# Side-chain replacements in a nanobody against an anti-anti-sigma factor

Target, the anti-anti-sigma factor from Cellulomonas: MPPATPSDHRGPAGEVTTRTGTSDGIVVVLTGEVDAGLQPQMDAALDAVVRSGGAGGLVVDAEELTYIDSVGVSFLLRLREHTGGGRLTVLGTPPRVRTLLDLIGVTSRFDLHDRI

Starting nanobody, numbered sequentially along its chain: QVQLQESGGGLVQAGGSLRLSCVASGRGPSLNFMVWFRQAPGKERKFVAAIIADVPIYAESVKGRFTISRDNAKNTVHLQMNSLKPEDTAVYYCHSYDARYQEQYWGKGTQVTVSS

Predicted starting complex, target first:
């Protein structure tokens, strides 16, 4: 699915961005529908995580996430590789995403926190 | 609607190999996840392996012995099982999840029996 152009004036399909967390770690922020159309943003976020070397930790903020497909889940699994063998923390996990991870058998790879 | 059919099970001596196949039919572009589970008699169903986009994921008990792969031209997922042990004896089920419609699909299962 191609991304919407700025001239469309319809809302964005989704976003994958990064920001600095409270411990100088990286927070990967997922917004809207995360799928193959966001591959460049996912690549950039992964690159930032790799460059940080895991210093300060890594957390995913899924508070505004509405949909994730297999490409998005594979991105999360790749991020998890940079947690020093631990589980990847996901904040604001939507119920449908928790259900998806349970059904495909990978929930043990994550430390899922529900939305507040 | 997706239908899944497993094949390749059978009886094998410990240390032997089997290759399971799961053929998906009726699959549309919304089918995102392919997973193998197994269930020994009287036990709960357990995760074995998944291929999520192009990322293979394995249960610890099968790492290094089992390899999951996908053949998109034939809509088929394979599970190559090497160095089989009696504890691998189970019915192996192919599972798929469509995240957009939140629908599960299960095959009928294929029996694997590993004799000592």
């Amino acid at each position: 699915m191609p991304p919407a152009t700025p001239s469309d004036h319809r809302g964005p399909a989704g976003e994958v961005t990064t920001r600095t967390g409270t411990s100088d770690g990286i927070v990967v922020v997922l917004t809207g529908e995360v799928d193959a159309g966001l591959q460049p943003q996912m690549d950039a976020a992964l690159d930032a995580v790799v460059r940080s070397g895991g210093a300060g930790g890594l957390v995913v903020d899924a508070e505004e996430l509405t949909y994730i497909d297999s490409v998005g889940v594979s991105f999360l699994l790749r991020l998890r590789e940079h947690t020093g063998g631990g589980r990847l923390t996901v904040l604001g996990t939507p119920p449908r995403v928790r259900t998806l991870l349970d059904l495909i058998g990978v929930t043990s790879r994550f430390d899922l926190h529900d939305r507040i | 609607q997706v239908q899944l059919q497993e094949s390749g099970g059978g009886l094998v001596q410990a240390g032997g190999s089997l290759r399971l196949s799961c053929v998906a039919s009726g699959r549309g572009p919304s089918l995102n996840f392919m997973v193998w589970f197994r269930q020994a008699p009287g036990k709960e169903r357990k995760f074995v392996a998944a291929i999520i986009a192009d990322v293979p994921i394995y249960a610890e008990s099968v790492k290094g012995r089992f390899t999951i792969s996908r053949d998109n031209a034939k809509n088929t997922v394979h599970l190559q099982m090497n160095s089989l042990k009696p504890e691998d004896t189970a019915v192996y089920y192919c599972h798929s999840y469509d995240a957009r419609y939140q629908e599960q699909y299960w095959g009928k299962g294929t029996q694997v029996t590993v004799s000592s």

The structures here are computed, so every effect on binding is a prediction rather than a measurement.

## R100D

What happens when R100 in the binder's CDR3 becomes aspartate?

Predicted affinity is lower, and the starting design remains the parent. R100 forms a salt bridge with target E33, rests against target Y67 and makes a backbone hydrogen bond to target R96. D100 has only a hydrogen bond to Y67, and its negative charge probably suits the neighborhood of E33 poorly.

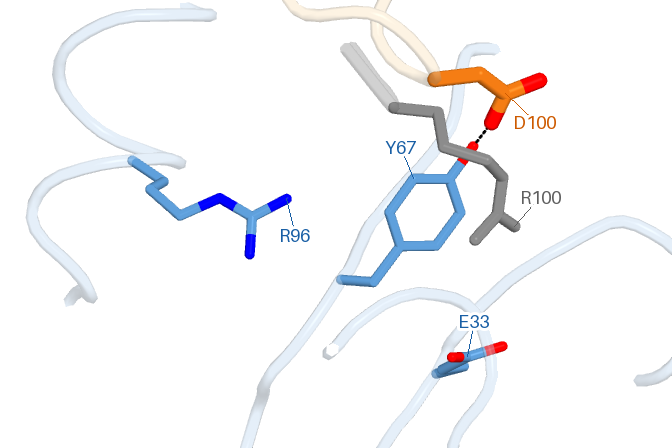
R100D beside target E33, Y67 and R96, with the old side chain gray, the new one orange and target residues blue. Throughout, dashed lines are the polar contacts of just the one model drawn; some don't hold up in repeat predictions, and the text doesn't count them.

## Y101R

How does the binder fare with arginine in place of the neighboring Y101?

The replacement is predicted to be advantageous and is carried forward. Neither side chain touches the target consistently, although binder A99 gains a contact with target Y67. The effect may be indirect, since contacts at position 101 do not explain it.

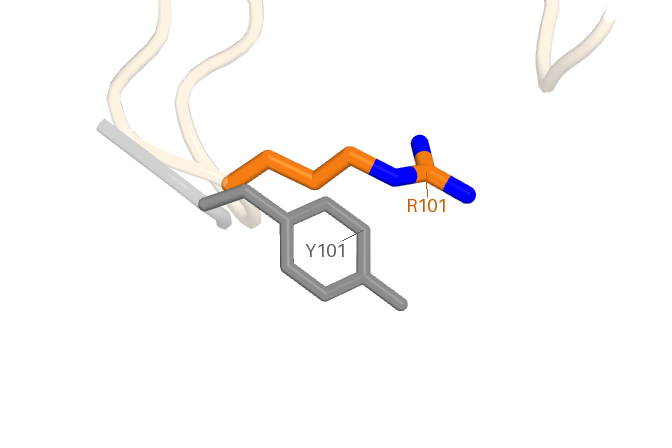
Y101R, with no target residue near enough to be drawn.

## F33V and I57Y

What follows from pairing F33V in the binder's CDR1 with I57Y in CDR2?

Predicted affinity is much lower than the parent's. F33 reaches target D69, S70, V73, L100 and I104, whereas the smaller valine keeps only S70 and I104. Y57 retains isoleucine's contact with target L77 and adds hydrogen bonds to target S74, but binder F47, A53 and V55 each give up some packing. The new bonds may not repay the lost packing, though neither replacement is isolated here.

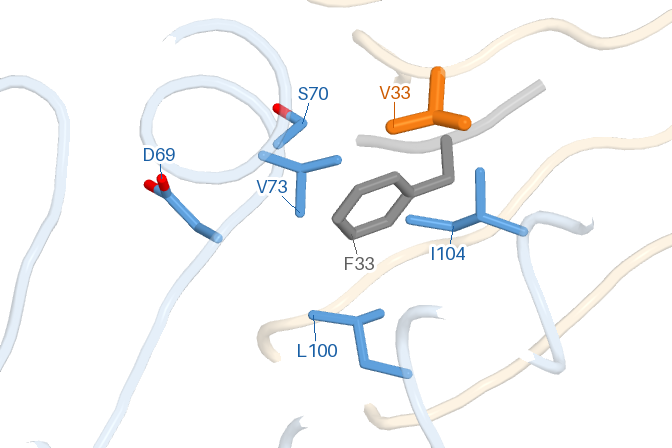
F33V with target D69, S70, V73, L100 and I104.

## I52Y

What does tyrosine do at binder position 52, in CDR2?

It is predicted to be severely damaging. The parent's I52 lies against target S70, V73 and L77, while the variant cannot be placed reliably on the target. A plausible reading is that this stretch of helix leaves too little room for an aromatic ring.

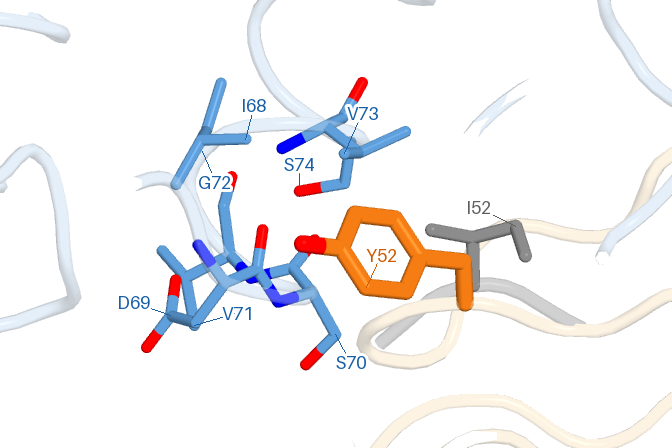
I52Y overlaid on the parent's pose, with target residues I68 through S74.

## Q102G and Q104T

How does the binder respond when its CDR3 glutamines Q102 and Q104 become glycine and threonine?

Its predicted affinity is far lower. Q102 leans on target R96, which glycine only grazes, while T104 keeps glutamine's contact with target L103. Lost packing or a more flexible loop could be responsible, but a contribution from threonine cannot be excluded.

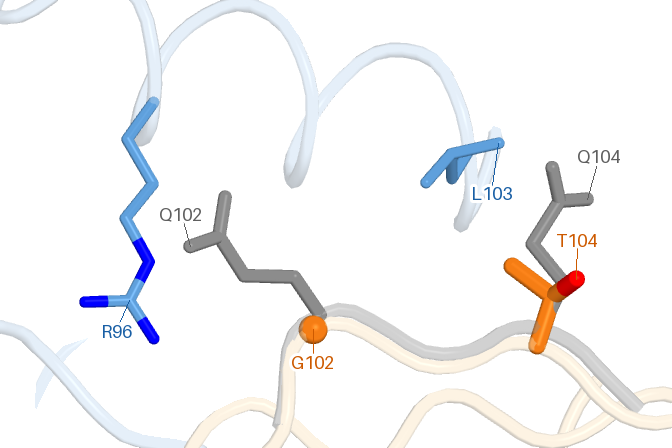
Q102G and Q104T with target R96 and L103.

## V35Y and A99L

What is the effect of enlarging binder V35 in CDR1 to tyrosine and A99 in CDR3 to leucine?

The pair is predicted to be highly damaging. In the parent, V35 touches target I104, and A99 sits against target Y67 with a backbone hydrogen bond to target R96. No dependable binding arrangement emerges for the variant. Crowding at either site, or both, is a possible cause.

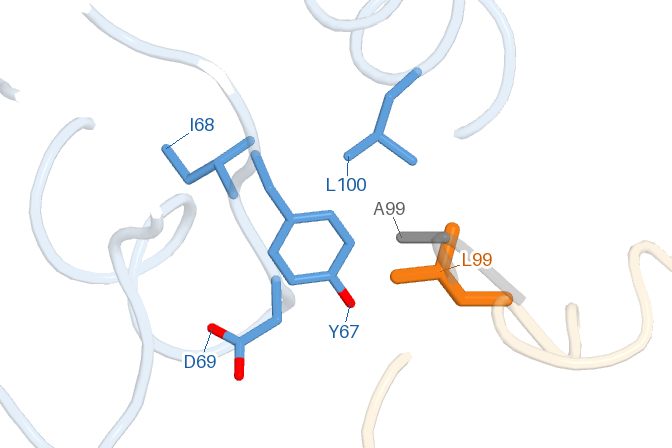
A99L with target Y67, I68, D69 and L100.

## F33L and R100S

What if binder F33 becomes leucine while R100 becomes serine?

Predicted affinity is much lower. The variant lacks both the ring that covers target D69, S70, V73, L100 and I104 and the charge that pairs with target E33. Either loss could matter, and the modeled complex is too uncertain to show what the new side chains touch.

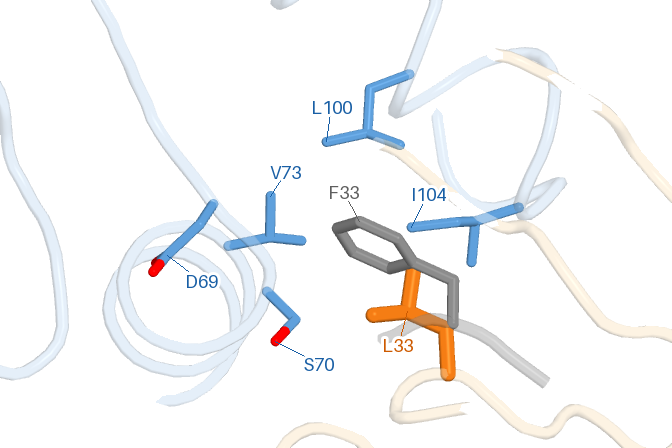
F33L with target D69, S70, V73, L100 and I104.

## R100K and Q102Y

What comes of combining R100K and Q102Y in the binder's CDR3?

Together they are predicted to be damaging. Lysine keeps the positive charge but not arginine's salt bridge to target E33 or its packing against target Y67, and it only skims target H9 and Y67. Y102 preserves glutamine's contact with target R96 and adds one with H9. The shorter lysine may be unable to reach E33, although the effects of the two replacements cannot be separated.

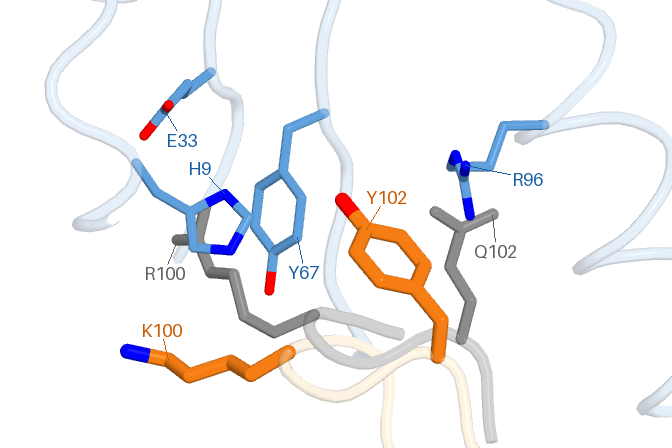
R100K and Q102Y with target H9, E33, Y67 and R96.

## N32R and Y97N

How does a binder with N32R in CDR1 and Y97N in CDR3 compare with the parent?

This combination is predicted to be strongly damaging. The parent's N32 only brushes target S70, whereas Y97 lies against target L100 and L103. The variant has no trustworthy placement, and this pair alone cannot separate adding a long, charged side chain from removing a ring.

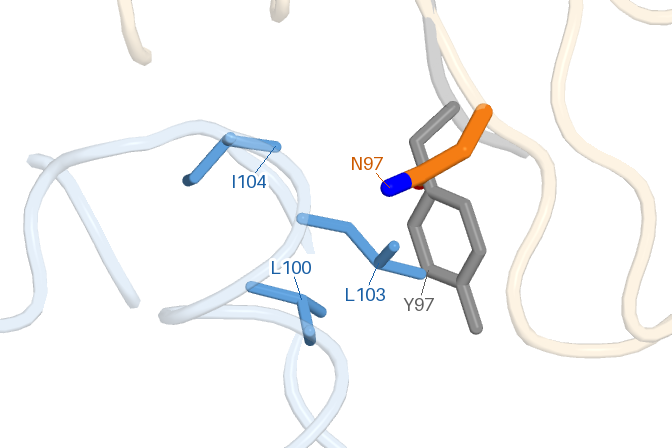
Y97N overlaid on the parent's pose, with target L100, L103 and I104.

## Y97N

What does Y97N do when binder N32 is left as it is?

Predicted affinity is far lower than the parent's, so this replacement is enough for a large loss. Again the binder finds no reliable position on the target. A small, polar asparagine probably cannot cover the hydrophobic target residues L100 and L103 as the tyrosine ring does. The effect of N32R alone remains unknown.

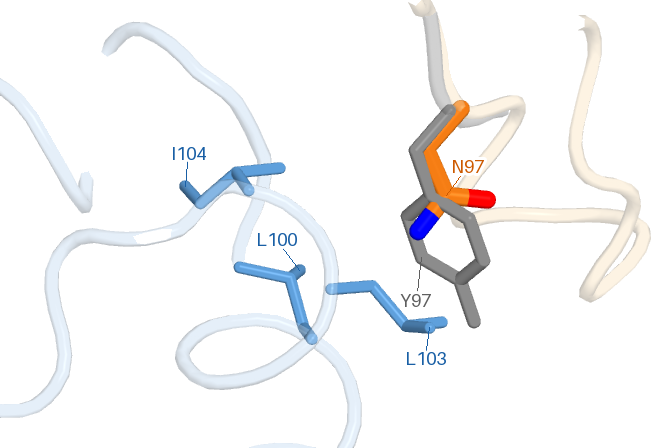
The single replacement Y97N laid onto the parent's pose, with target L100, L103 and I104.

## V55Y

What happens when V55 in the binder's CDR2 becomes tyrosine?

Predicted affinity is higher, and this variant becomes the parent. Valine touches target S74 and L77. Tyrosine keeps L77, extends along the helix to target R78 and E81, and forms a hydrogen bond with E81. A ring tipped with a hydroxyl seems well matched to a spot where a hydrophobic surface meets charged residues.

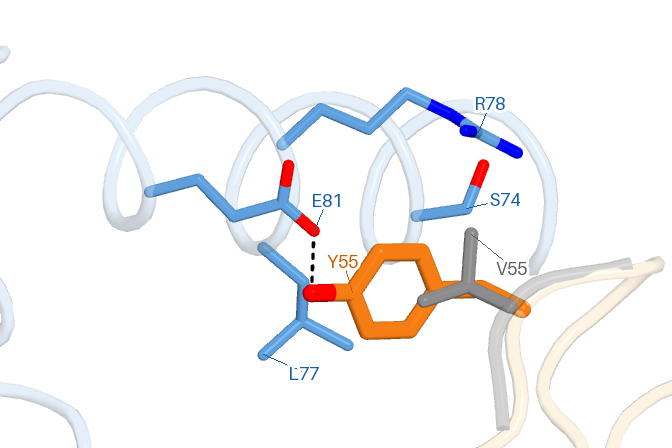
V55Y with target S74, L77, R78 and E81.

## I57F

How does phenylalanine compare with isoleucine at binder position 57, in CDR2?

The replacement is predicted to be damaging. I57 spans target L77 and V106, while F57 keeps V106 and trades L77 for target R109. Binder I52 and Y55 both pick up target S74, but these gains may not offset losing the hydrophobic contact with L77.

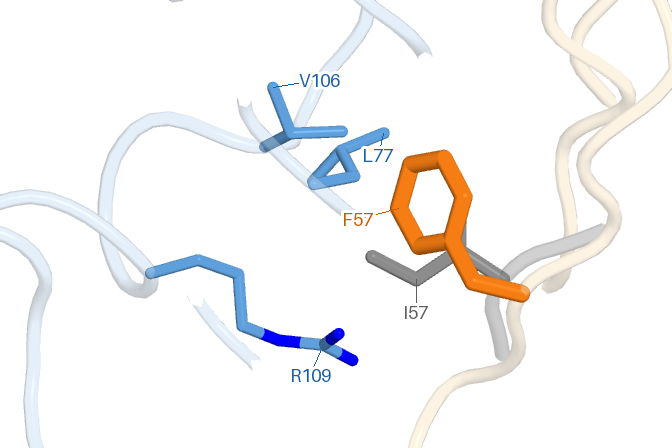
I57F with target L77, V106 and R109.

## N32G and I57L

What results from N32G in the binder's CDR1 together with I57L in CDR2?

The pair is predicted to be advantageous, and both replacements join the parent. N32 rests on target S70 in the previous parent, and glycine leaves only a faint contact. L57 keeps isoleucine's contacts with target L77 and V106 while adding R109. Elsewhere, binder F47 gains target V106, and binder I52 gains target S74 but loses I104. Leucine's wider coverage is a plausible contributor, though neither replacement is tested alone.

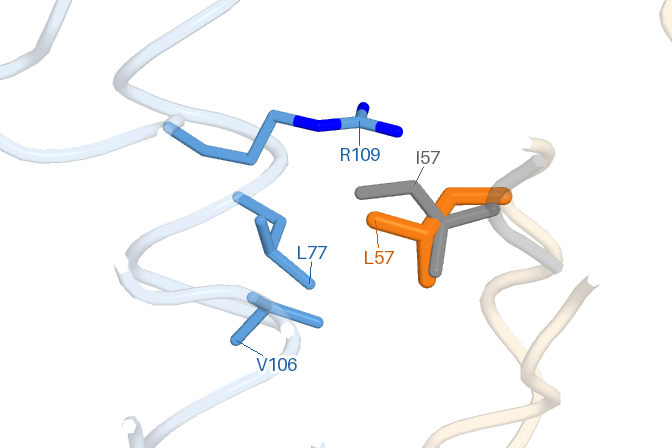
I57L with target L77, V106 and R109.

## F33L and R100F

What if the binder carries leucine at position 33 and phenylalanine at position 100?

The variant has a much lower predicted affinity. It gives up the F33 ring that lies across target D69, S70, V73, L100 and I104, along with the arginine that meets target E33 and Y67. Phenylalanine cannot form a salt bridge, but the complex is too poorly defined to assign new contacts, and either replacement could drive the loss.

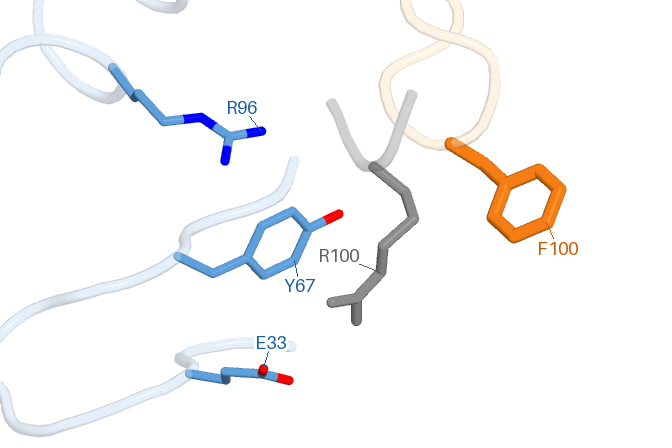
R100F with target E33, Y67 and R96.

## I52H

How does the binder respond to histidine in place of I52?

Histidine is predicted to be very damaging. Isoleucine sits against target S70, V73 and S74 in this parent, and the variant yields no convincing arrangement. Taken with I52Y, this suggests that the site suits a branched aliphatic side chain better than a flat ring bearing polar atoms.

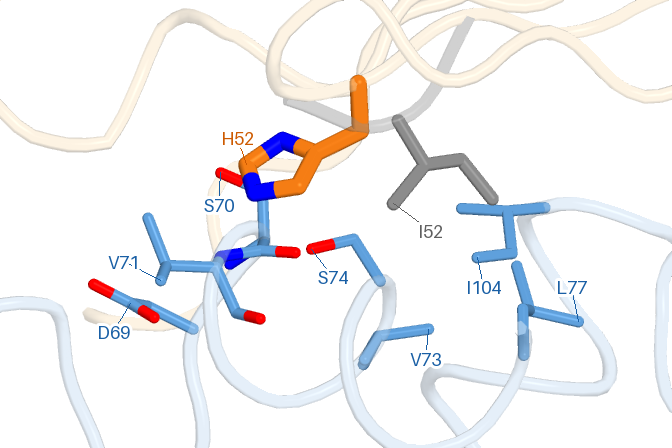
I52H overlaid on the parent's pose, with target D69, S70, V71, V73, S74, L77 and I104.

## V35M and D54Y

What is the effect of V35M in the binder's CDR1 alongside D54Y in CDR2?

Predicted affinity is lower, so the parent stays. Methionine touches target I104 as valine does. D54 only grazes target R78, and Y54 has no consistent target partner. Binder F47 also loses target V106, perhaps because the longer methionine disturbs nearby packing, but the contacts do not settle which replacement is responsible.

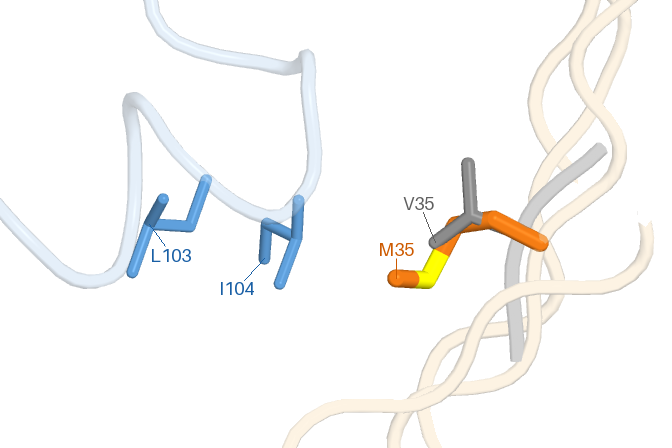
V35M with target L103 and I104.

## What the predictions favor

The best design carries N32G, V55Y, I57L and Y101R. Its predicted affinity is far higher than the starting nanobody's, and its interface is modeled with confidence.

Final nanobody: QVQLQESGGGLVQAGGSLRLSCVASGRGPSLGFMVWFRQAPGKERKFVAAIIADYPLYAESVKGRFTISRDNAKNTVHLQMNSLKPEDTAVYYCHSYDARRQEQYWGKGTQVTVSS

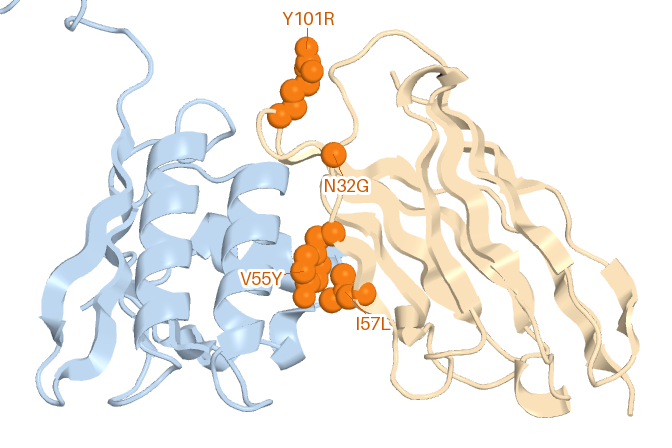
The final complex, with the target pale blue, the binder pale orange and the side chains that differ from the start as orange spheres.

The predictions favor hydrophobic cover for the target's helices around V73, L77, L100, L103 and I104. The binder supplies it with aromatic F33 and Y97 and aliphatic V35, I52 and L57, supported by framework F47 against target G105 and V106. The favored polar partners are arginine at binder position 100 for target E33 and tyrosine at 55 for target E81. Binder Y58, H95 and A99 add hydrogen bonds involving backbone atoms, while Q102 and Q104 rest against target R96 and L103.

Single replacements argue against tyrosine or histidine at binder position 52, phenylalanine at 57, a small polar residue at 97 and a negative charge at 100. Paired replacements suggest, with less certainty, that a binder should also avoid shrinking F33 or Q102 and enlarging V35 or A99.